The starting design was a 79-residue minibinder directed at a phage-associated protein from Pseudomonadota, whose sequence here may represent a single domain. All structures and effects on binding described below were computed, and none was measured.

Target sequence: MVEAKIFILYGAANKGKSTTLNTLFNQICWKFSKFLVFFERHGNGLDFVAVFDHEGQRIGFYSSGDNEYEVRRNLYKLYSHNCDFIFGTSRTRGGSCDAVGCYAELLHGDVNIINWCEKFEPTDEDNERAVKELFKSFKNIINEL

Starting design: NYVSVLIETVEVGDKKYFIIVLADKDKGVNSPDNLLDVDVIDITTEKATSFTINLGKPKSDFKDDKELVEYIKEEIKKQ

Structure prediction before any mutation:
Amino acid sequence: MVEAKIFILYGAANKGKSTTLNTLFNQICWKFSKFLVFFERHGNGLDFVAVFDHEGQRIGFYSSGDNEYEVRRNLYKLYSHNCDFIFGTSRTRGGSCDAVGCYAELLHGDVNIINWCEKFEPTDEDNERAVKELFKSFKNIINEL
Amino acid sequence: NYVSVLIETVEVGDKKYFIIVLADKDKGVNSPDNLLDVDVIDITTEKATSFTINLGKPKSDFKDDKELVEYIKEEIKKQ
Repeated sequence: MVEAKIFILYGAANKGKSTTLNTLFNQICWKFSKFLVFFERHGNGLDFVAVFDHEGQRIGFYSSGDNEYEVRRNLYKLYSHNCDFIFGTSRTRGGSCDAVGCYAELLHGDVNIINWCEKFEPTDEDNERAVKELFKSFKNIINEL
Repeated sequence: NYVSVLIETVEVGDKKYFIIVLADKDKGVNSPDNLLDVDVIDITTEKATSFTINLGKPKSDFKDDKELVEYIKEEIKKQ
């Protein structure tokens, strides 16, 4: 069984993907802030890139993934930080999700390392559901259940 | 784009905060025109709520990181 290395929150624009990734980041910082080694805020809103280093494993985050160029730029940035695991976003179809697939194929030879989490609605309830799912994946990576 | 130039955990009263001090990536870090922002995450509880402080001051206004951190702690008290 192939373990996932890339965790993508996907959905249409304005479904709350960036908000969800920001909430996830804040919750991770509650217990794991000492592992944060890189943070960059993009634009004038919620978009960011972050890298945690836990015992030599690097876990990268990007929140902006509404088009192919954002996804490629963010994946390249996280690759330059030697990330072993990635949490990010994309649209449901088109260039942004294709860029995630290309990255997985080129670097791992396998798109099955991508775990896709759908974002359905821009509601607090759907945000909390997605955060819980992604935070569970993060805790599993660092063996902190 | 803003990049982190200082990351610290601080205590103010009963609360514990994780602060990320941000500077404009396209200006020099020590430029007097590079006014700092601070992302503040209240990590006292699992809610981990957050806010941003626009300091309105460059890093060059501070002698060292310790002075900057103490200034930020005072700004947090105003929230």

The binder's first strand lay alongside a target strand, with backbone hydrogen bonds from binder Y2 to target R41 and from binder S4 to target F39. Binder F18, I20, L22 and I41 covered a largely hydrophobic surface that included target F25, C29, L36 and F39. Binder I43 and E46, in a loop, rested against W30 on a target helix. Among the polar contacts, binder S50 hydrogen-bonded to target N26, and salt bridges joined binder K25 to target E40 and binder D39 to target R41.

The Y2K mutant ranked better than the starting design. Lysine kept the backbone hydrogen bond that tyrosine had made with target R41, and neighbouring binder V3 came into contact with target F38. The lysine gained no contact of its own, so the benefit may have come from a small adjustment in how the strands lay together. Y2K was carried forward.

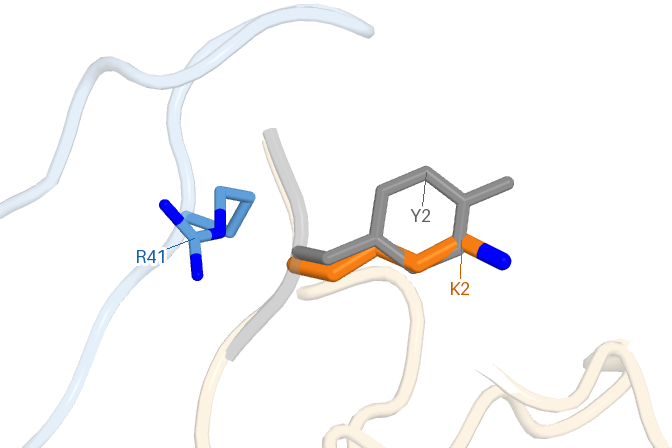
Y2K beside target R41, with the old side chain in gray, the new one in orange and target residues in blue. In every panel, a dashed line is a polar contact in that particular model; the description keeps to bonds found in a majority of the models.

K2D ranked worse than the best design so far. The backbone bond to target R41 was unchanged, and aspartate formed no salt bridge with that arginine despite its opposite charge. The contacts did not explain the drop, although aspartate is generally a poor strand former. Lysine stayed.

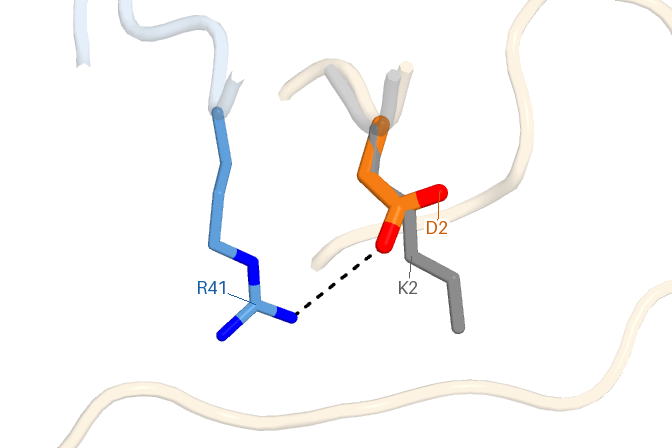
K2D and target R41.

With D39E, on its third strand, the binder was expected to bind more strongly. Glutamate preserved the salt bridge to target R41 and also touched target F39. Its extra methylene probably let it lie against the aromatic ring while still reaching the arginine. This mutant became the best design so far.

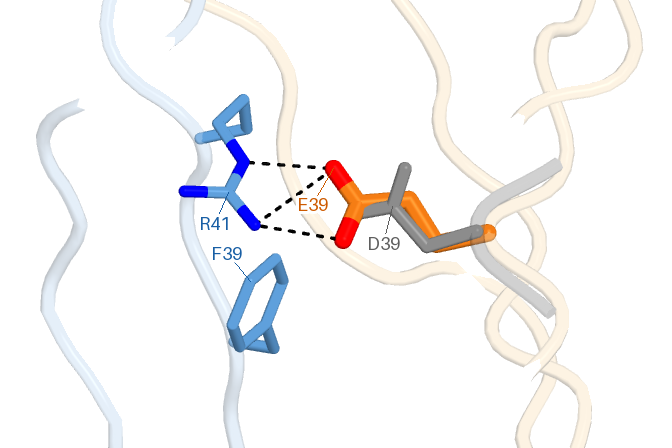
D39E with target F39 and R41.

L22E/S50H ranked far worse and was dropped. Glutamate still met target F39, but placed a charge where leucine had offered a hydrophobic surface. Histidine kept serine's hydrogen bond to target N26 and added close contact with it, while binder A48 lost its backbone bond to N26 and binder N1 left target E40. Burying a carboxylate could have been costly, but the two mutations were not separated.

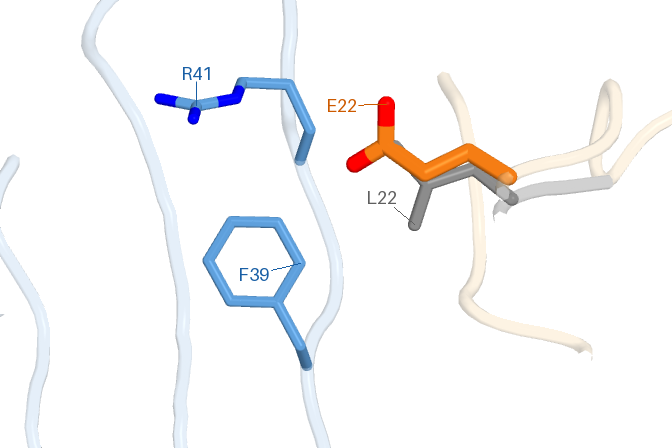
L22E near target F39 and R41.

Restoring the original tyrosine with K2Y gave a much weaker predicted binder. The backbone bond to target R41 persisted, and only the contact between binder N1 and target E40 disappeared, which hardly accounted for so large a fall. Lysine was retained, having now outranked tyrosine with either aspartate or glutamate at binder position 39.

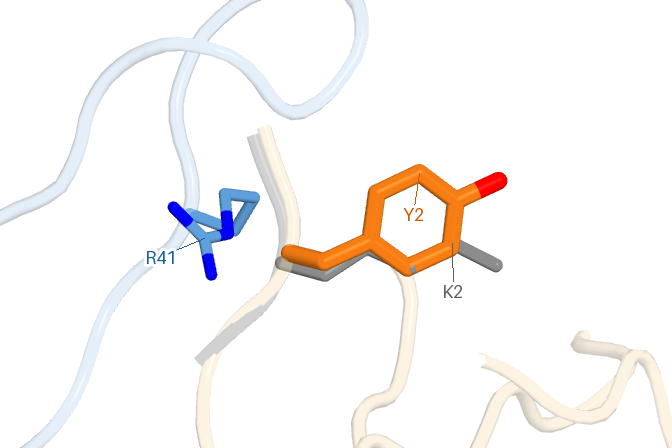
K2Y next to target R41.

I20N ranked far below the best design so far. Isoleucine had reached from the second strand to target F25, L36 and F39, whereas asparagine only grazed F39. The first strand suffered too: binder S4 lost a hydrogen bond to the backbone of target F39, and binder N1 and V3 lost contact with target E40 and F38. A polar amide apparently could not fill this hydrophobic site or support the strand beside it, and isoleucine was kept.

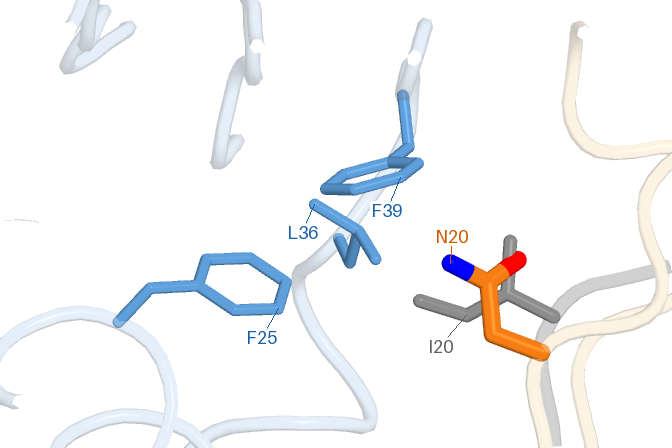
I20N among target F25, L36 and F39.

F18V left the ranking about the same. Phenylalanine had lain against target C29, S33 and L36, while the smaller valine just brushed C29 and S33. The ring's contacts therefore seemed to contribute little. The mutation was not adopted on its own.

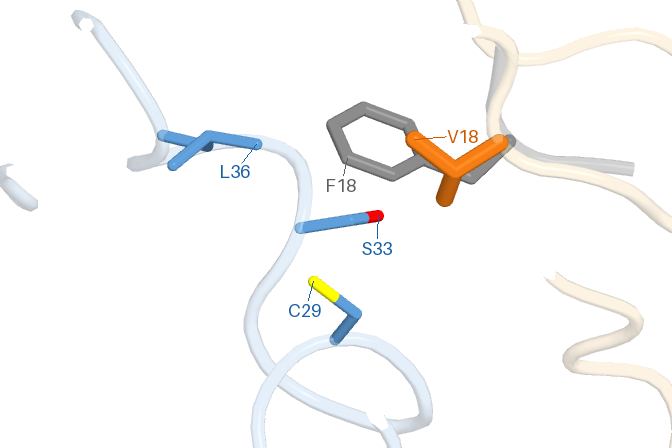
F18V with target C29, S33 and L36.

F18V/E39Y was expected to be a stronger binder than the best design so far. Valine again made only faint contact with target C29 and S33. Tyrosine gave up glutamate's salt bridge to target R41, but sat against both target F25 and F39 and hydrogen-bonded to target N26. Binder A48 also gained contact with target Q27.

Since F18V alone had been neutral, the gain most likely came from the tyrosine, whose ring suited the two phenylalanines and whose hydroxyl suited the nearby amide. Both mutations were carried forward.

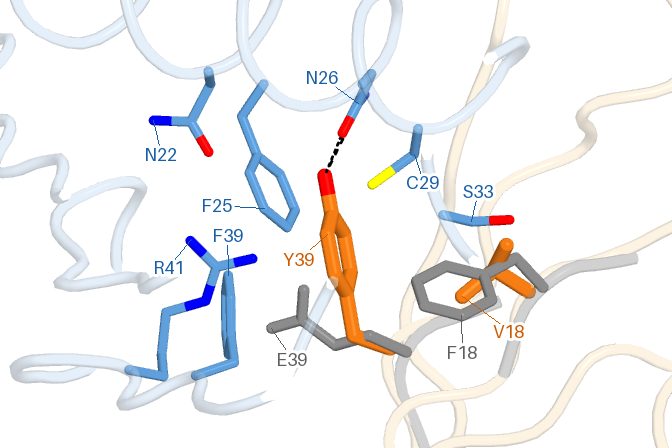
F18V/E39Y with target N22, F25, N26, C29, S33, F39 and R41.

The Y39H/I43R mutant ranked much worse. Histidine lost tyrosine's contacts with target F25 and F39 and scarcely reached target N26. Arginine stayed against target W30 and added backbone hydrogen bonding there, but lacked isoleucine's contact with target C29. Target R41 gained a salt bridge with binder D37 and also came near the positive charge of binder K2. The new polar bonds apparently did not make up for the lost hydrophobic contact, though neither mutation was tested alone. Both were discarded.

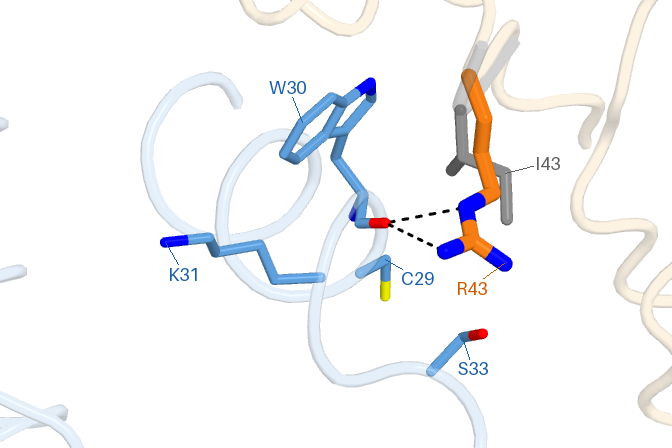
I43R near target C29, W30, K31 and S33.

S4V/I43Y was also predicted to bind far more weakly and was set aside. Valine still touched target F39, but serine's hydrogen bonds to it were gone, including the one between backbones. Binder N1 came away from target H42 and G43, and binder V3 from target F38. Tyrosine at binder position 43 kept target W30 but lost C29. The first strand seemed to have loosened, although either mutation could have driven the result.

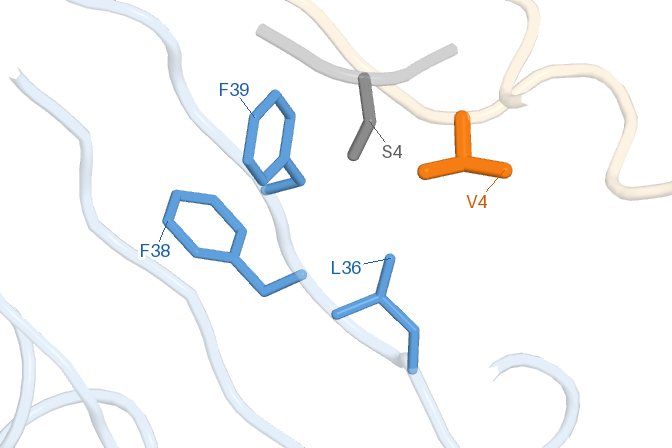
S4V with target L36, F38 and F39.

N1H/I7K made no clear difference to the ranking. Histidine touched target E40 and H42 but lacked asparagine's hydrogen bond to the backbone of target G43. Lysine kept isoleucine's contact with target L36, lost V37, and hydrogen-bonded to the backbone of target S33 and L36. Binder I43 also slipped off target C29. Gains and losses may have cancelled, and the best design so far was unchanged.

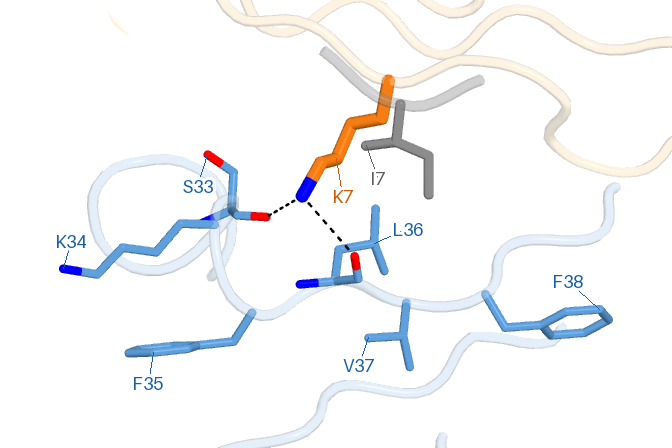
I7K beside target S33, K34, F35, L36, V37 and F38.

A large drop in rank followed I41Q/S50Q, which was not kept. Binder I41 had nestled against target F25, N26 and C29; glutamine remained on C29 and hydrogen-bonded to N26 but left F25. The other glutamine preserved serine's bond to target N26, while binder A48 lost its backbone bond to that residue and its contact with target Q27. Two longer polar side chains may have crowded this face of the helix, but their effects could not be told apart.

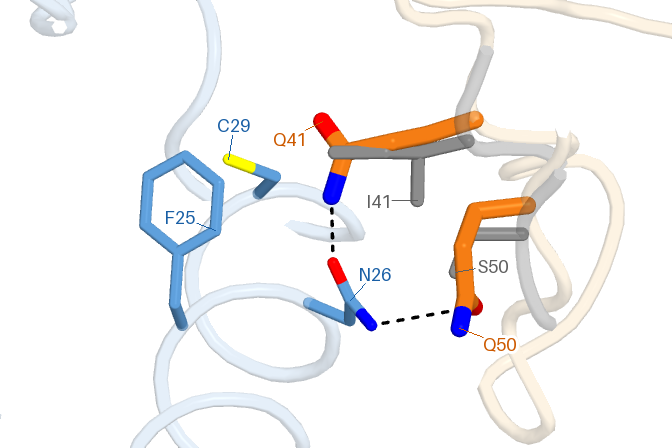
I41Q/S50Q against target F25, N26 and C29.

L22R/I43V was expected to be a far weaker binder and was rejected. Valine retained isoleucine's contacts with target C29 and W30. Arginine still touched target F39, as leucine had, but brought a positive charge close to target R41. Repulsion was a plausible cause, though a cost from the smaller valine could not be excluded.

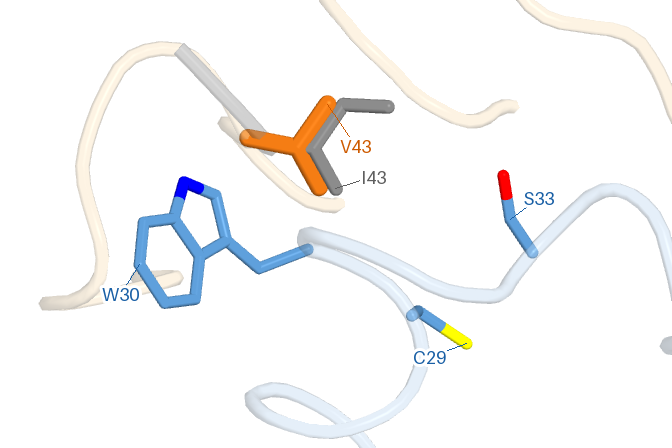
I43V with target C29, W30 and S33.

On its own, L22F ranked far worse. Phenylalanine lay against target R41 instead of target F39. Binder Y39 also lost target F39, and binder V3 and I7 lost target E40 and V37. The ring was probably too bulky for the space leucine had filled, so hydrophobicity alone was not enough. Leucine stayed, every mutant that replaced it having fallen sharply.

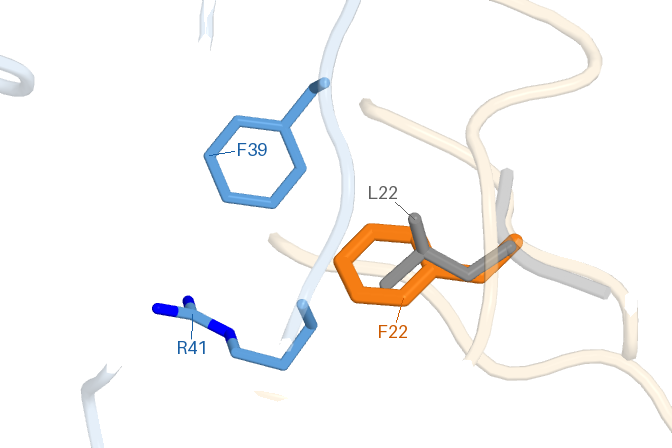
L22F between target F39 and R41.

N1F/V3D ranked about level with the best design so far and was not adopted. Phenylalanine touched target E40, H42 and R73, without asparagine's hydrogen bond to target G43. Aspartate kept valine's contacts with target F38 and E40, despite sharing the charge of E40. Binder K25 lost its salt bridge to target E40 but also moved away from the like charge of target K77. This end of the binder appeared tolerant, or the changes offset each other.

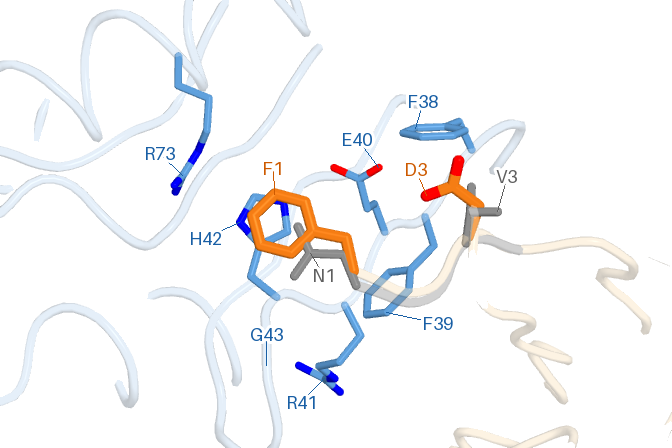
N1F/V3D with target F38, F39, E40, R41, H42, G43 and R73.

For Y39S/A48Y, predicted binding was much weaker. Serine made only a glancing contact with target R41, abandoning tyrosine's interactions with target F25, N26 and F39. The new tyrosine at binder position 48 touched target T23 and N26 but lost alanine's backbone bond to N26 and its contact with Q27. Binder I41 left target F25 and binder S50 lost its bond to target N26, though binder I7 gained target F38. Removing one ring and adding another could both have hurt, and neither mutation was kept.

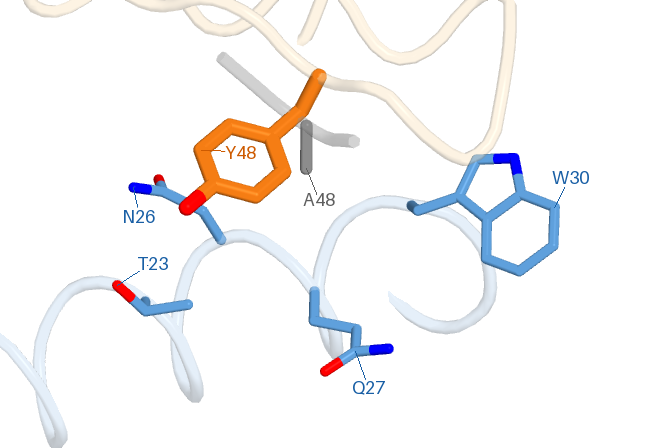
A48Y near target T23, N26, Q27 and W30.

The conservative mutation I41L ranked worse. Leucine touched the same target residues as isoleucine, F25, N26 and C29, yet binder A48 lost its backbone bond to target N26 and its contact with Q27. The different branching may have shifted the adjoining binder loop, so isoleucine was retained.

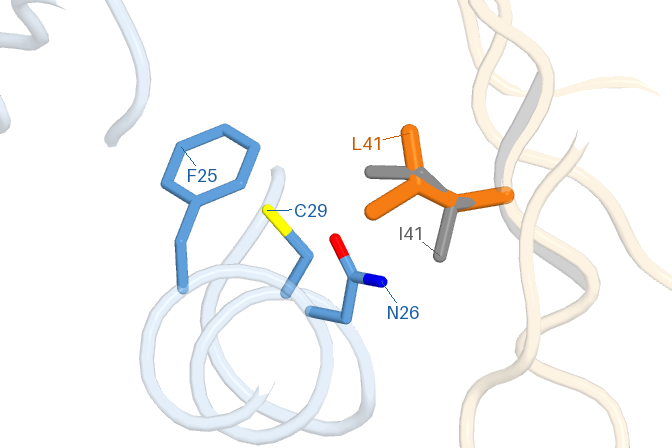
I41L with target F25, N26 and C29.

The best design overall was Y2K/F18V/D39Y, relative to the starting sequence. It ranked far better than the start, and its interface was predicted with confidence.

Final design: NKVSVLIETVEVGDKKYVIIVLADKDKGVNSPDNLLDVYVIDITTEKATSFTINLGKPKSDFKDDKELVEYIKEEIKKQ

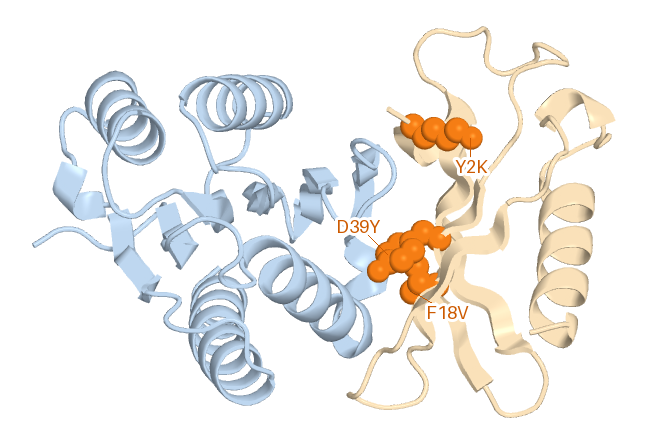
The whole final complex, with the target in pale blue, the binder in pale orange and side chains that differ from the start as orange spheres.

The predictions favored a binder that paired a strand with target F39 and R41 and closely covered the hydrophobic surface around target F25 and F39. Binder I20, L22 and I41 supplied medium-sized aliphatic side chains there, with I43 extending the cover to target C29 and W30. At binder position 39, a tyrosine reaching both target phenylalanines and N26 appeared more valuable than a salt bridge to target R41. Lysine was preferred at binder position 2, for reasons the contacts left unclear. Small residues at binder positions 4, 48 and 50 went with an intact set of hydrogen bonds, though these positions, like 43, were only changed in double mutants. Binder positions 1, 3, 7 and 18 seemed more forgiving.

The changes to avoid, by these predictions, were a polar residue at binder position 20, extra bulk and probably charge at 22, a different shape at 41, and a smaller residue in place of the tyrosine at 39. Added hydrogen bonds or salt bridges did not rescue mutants that had lost hydrophobic contact with target F25 or F39.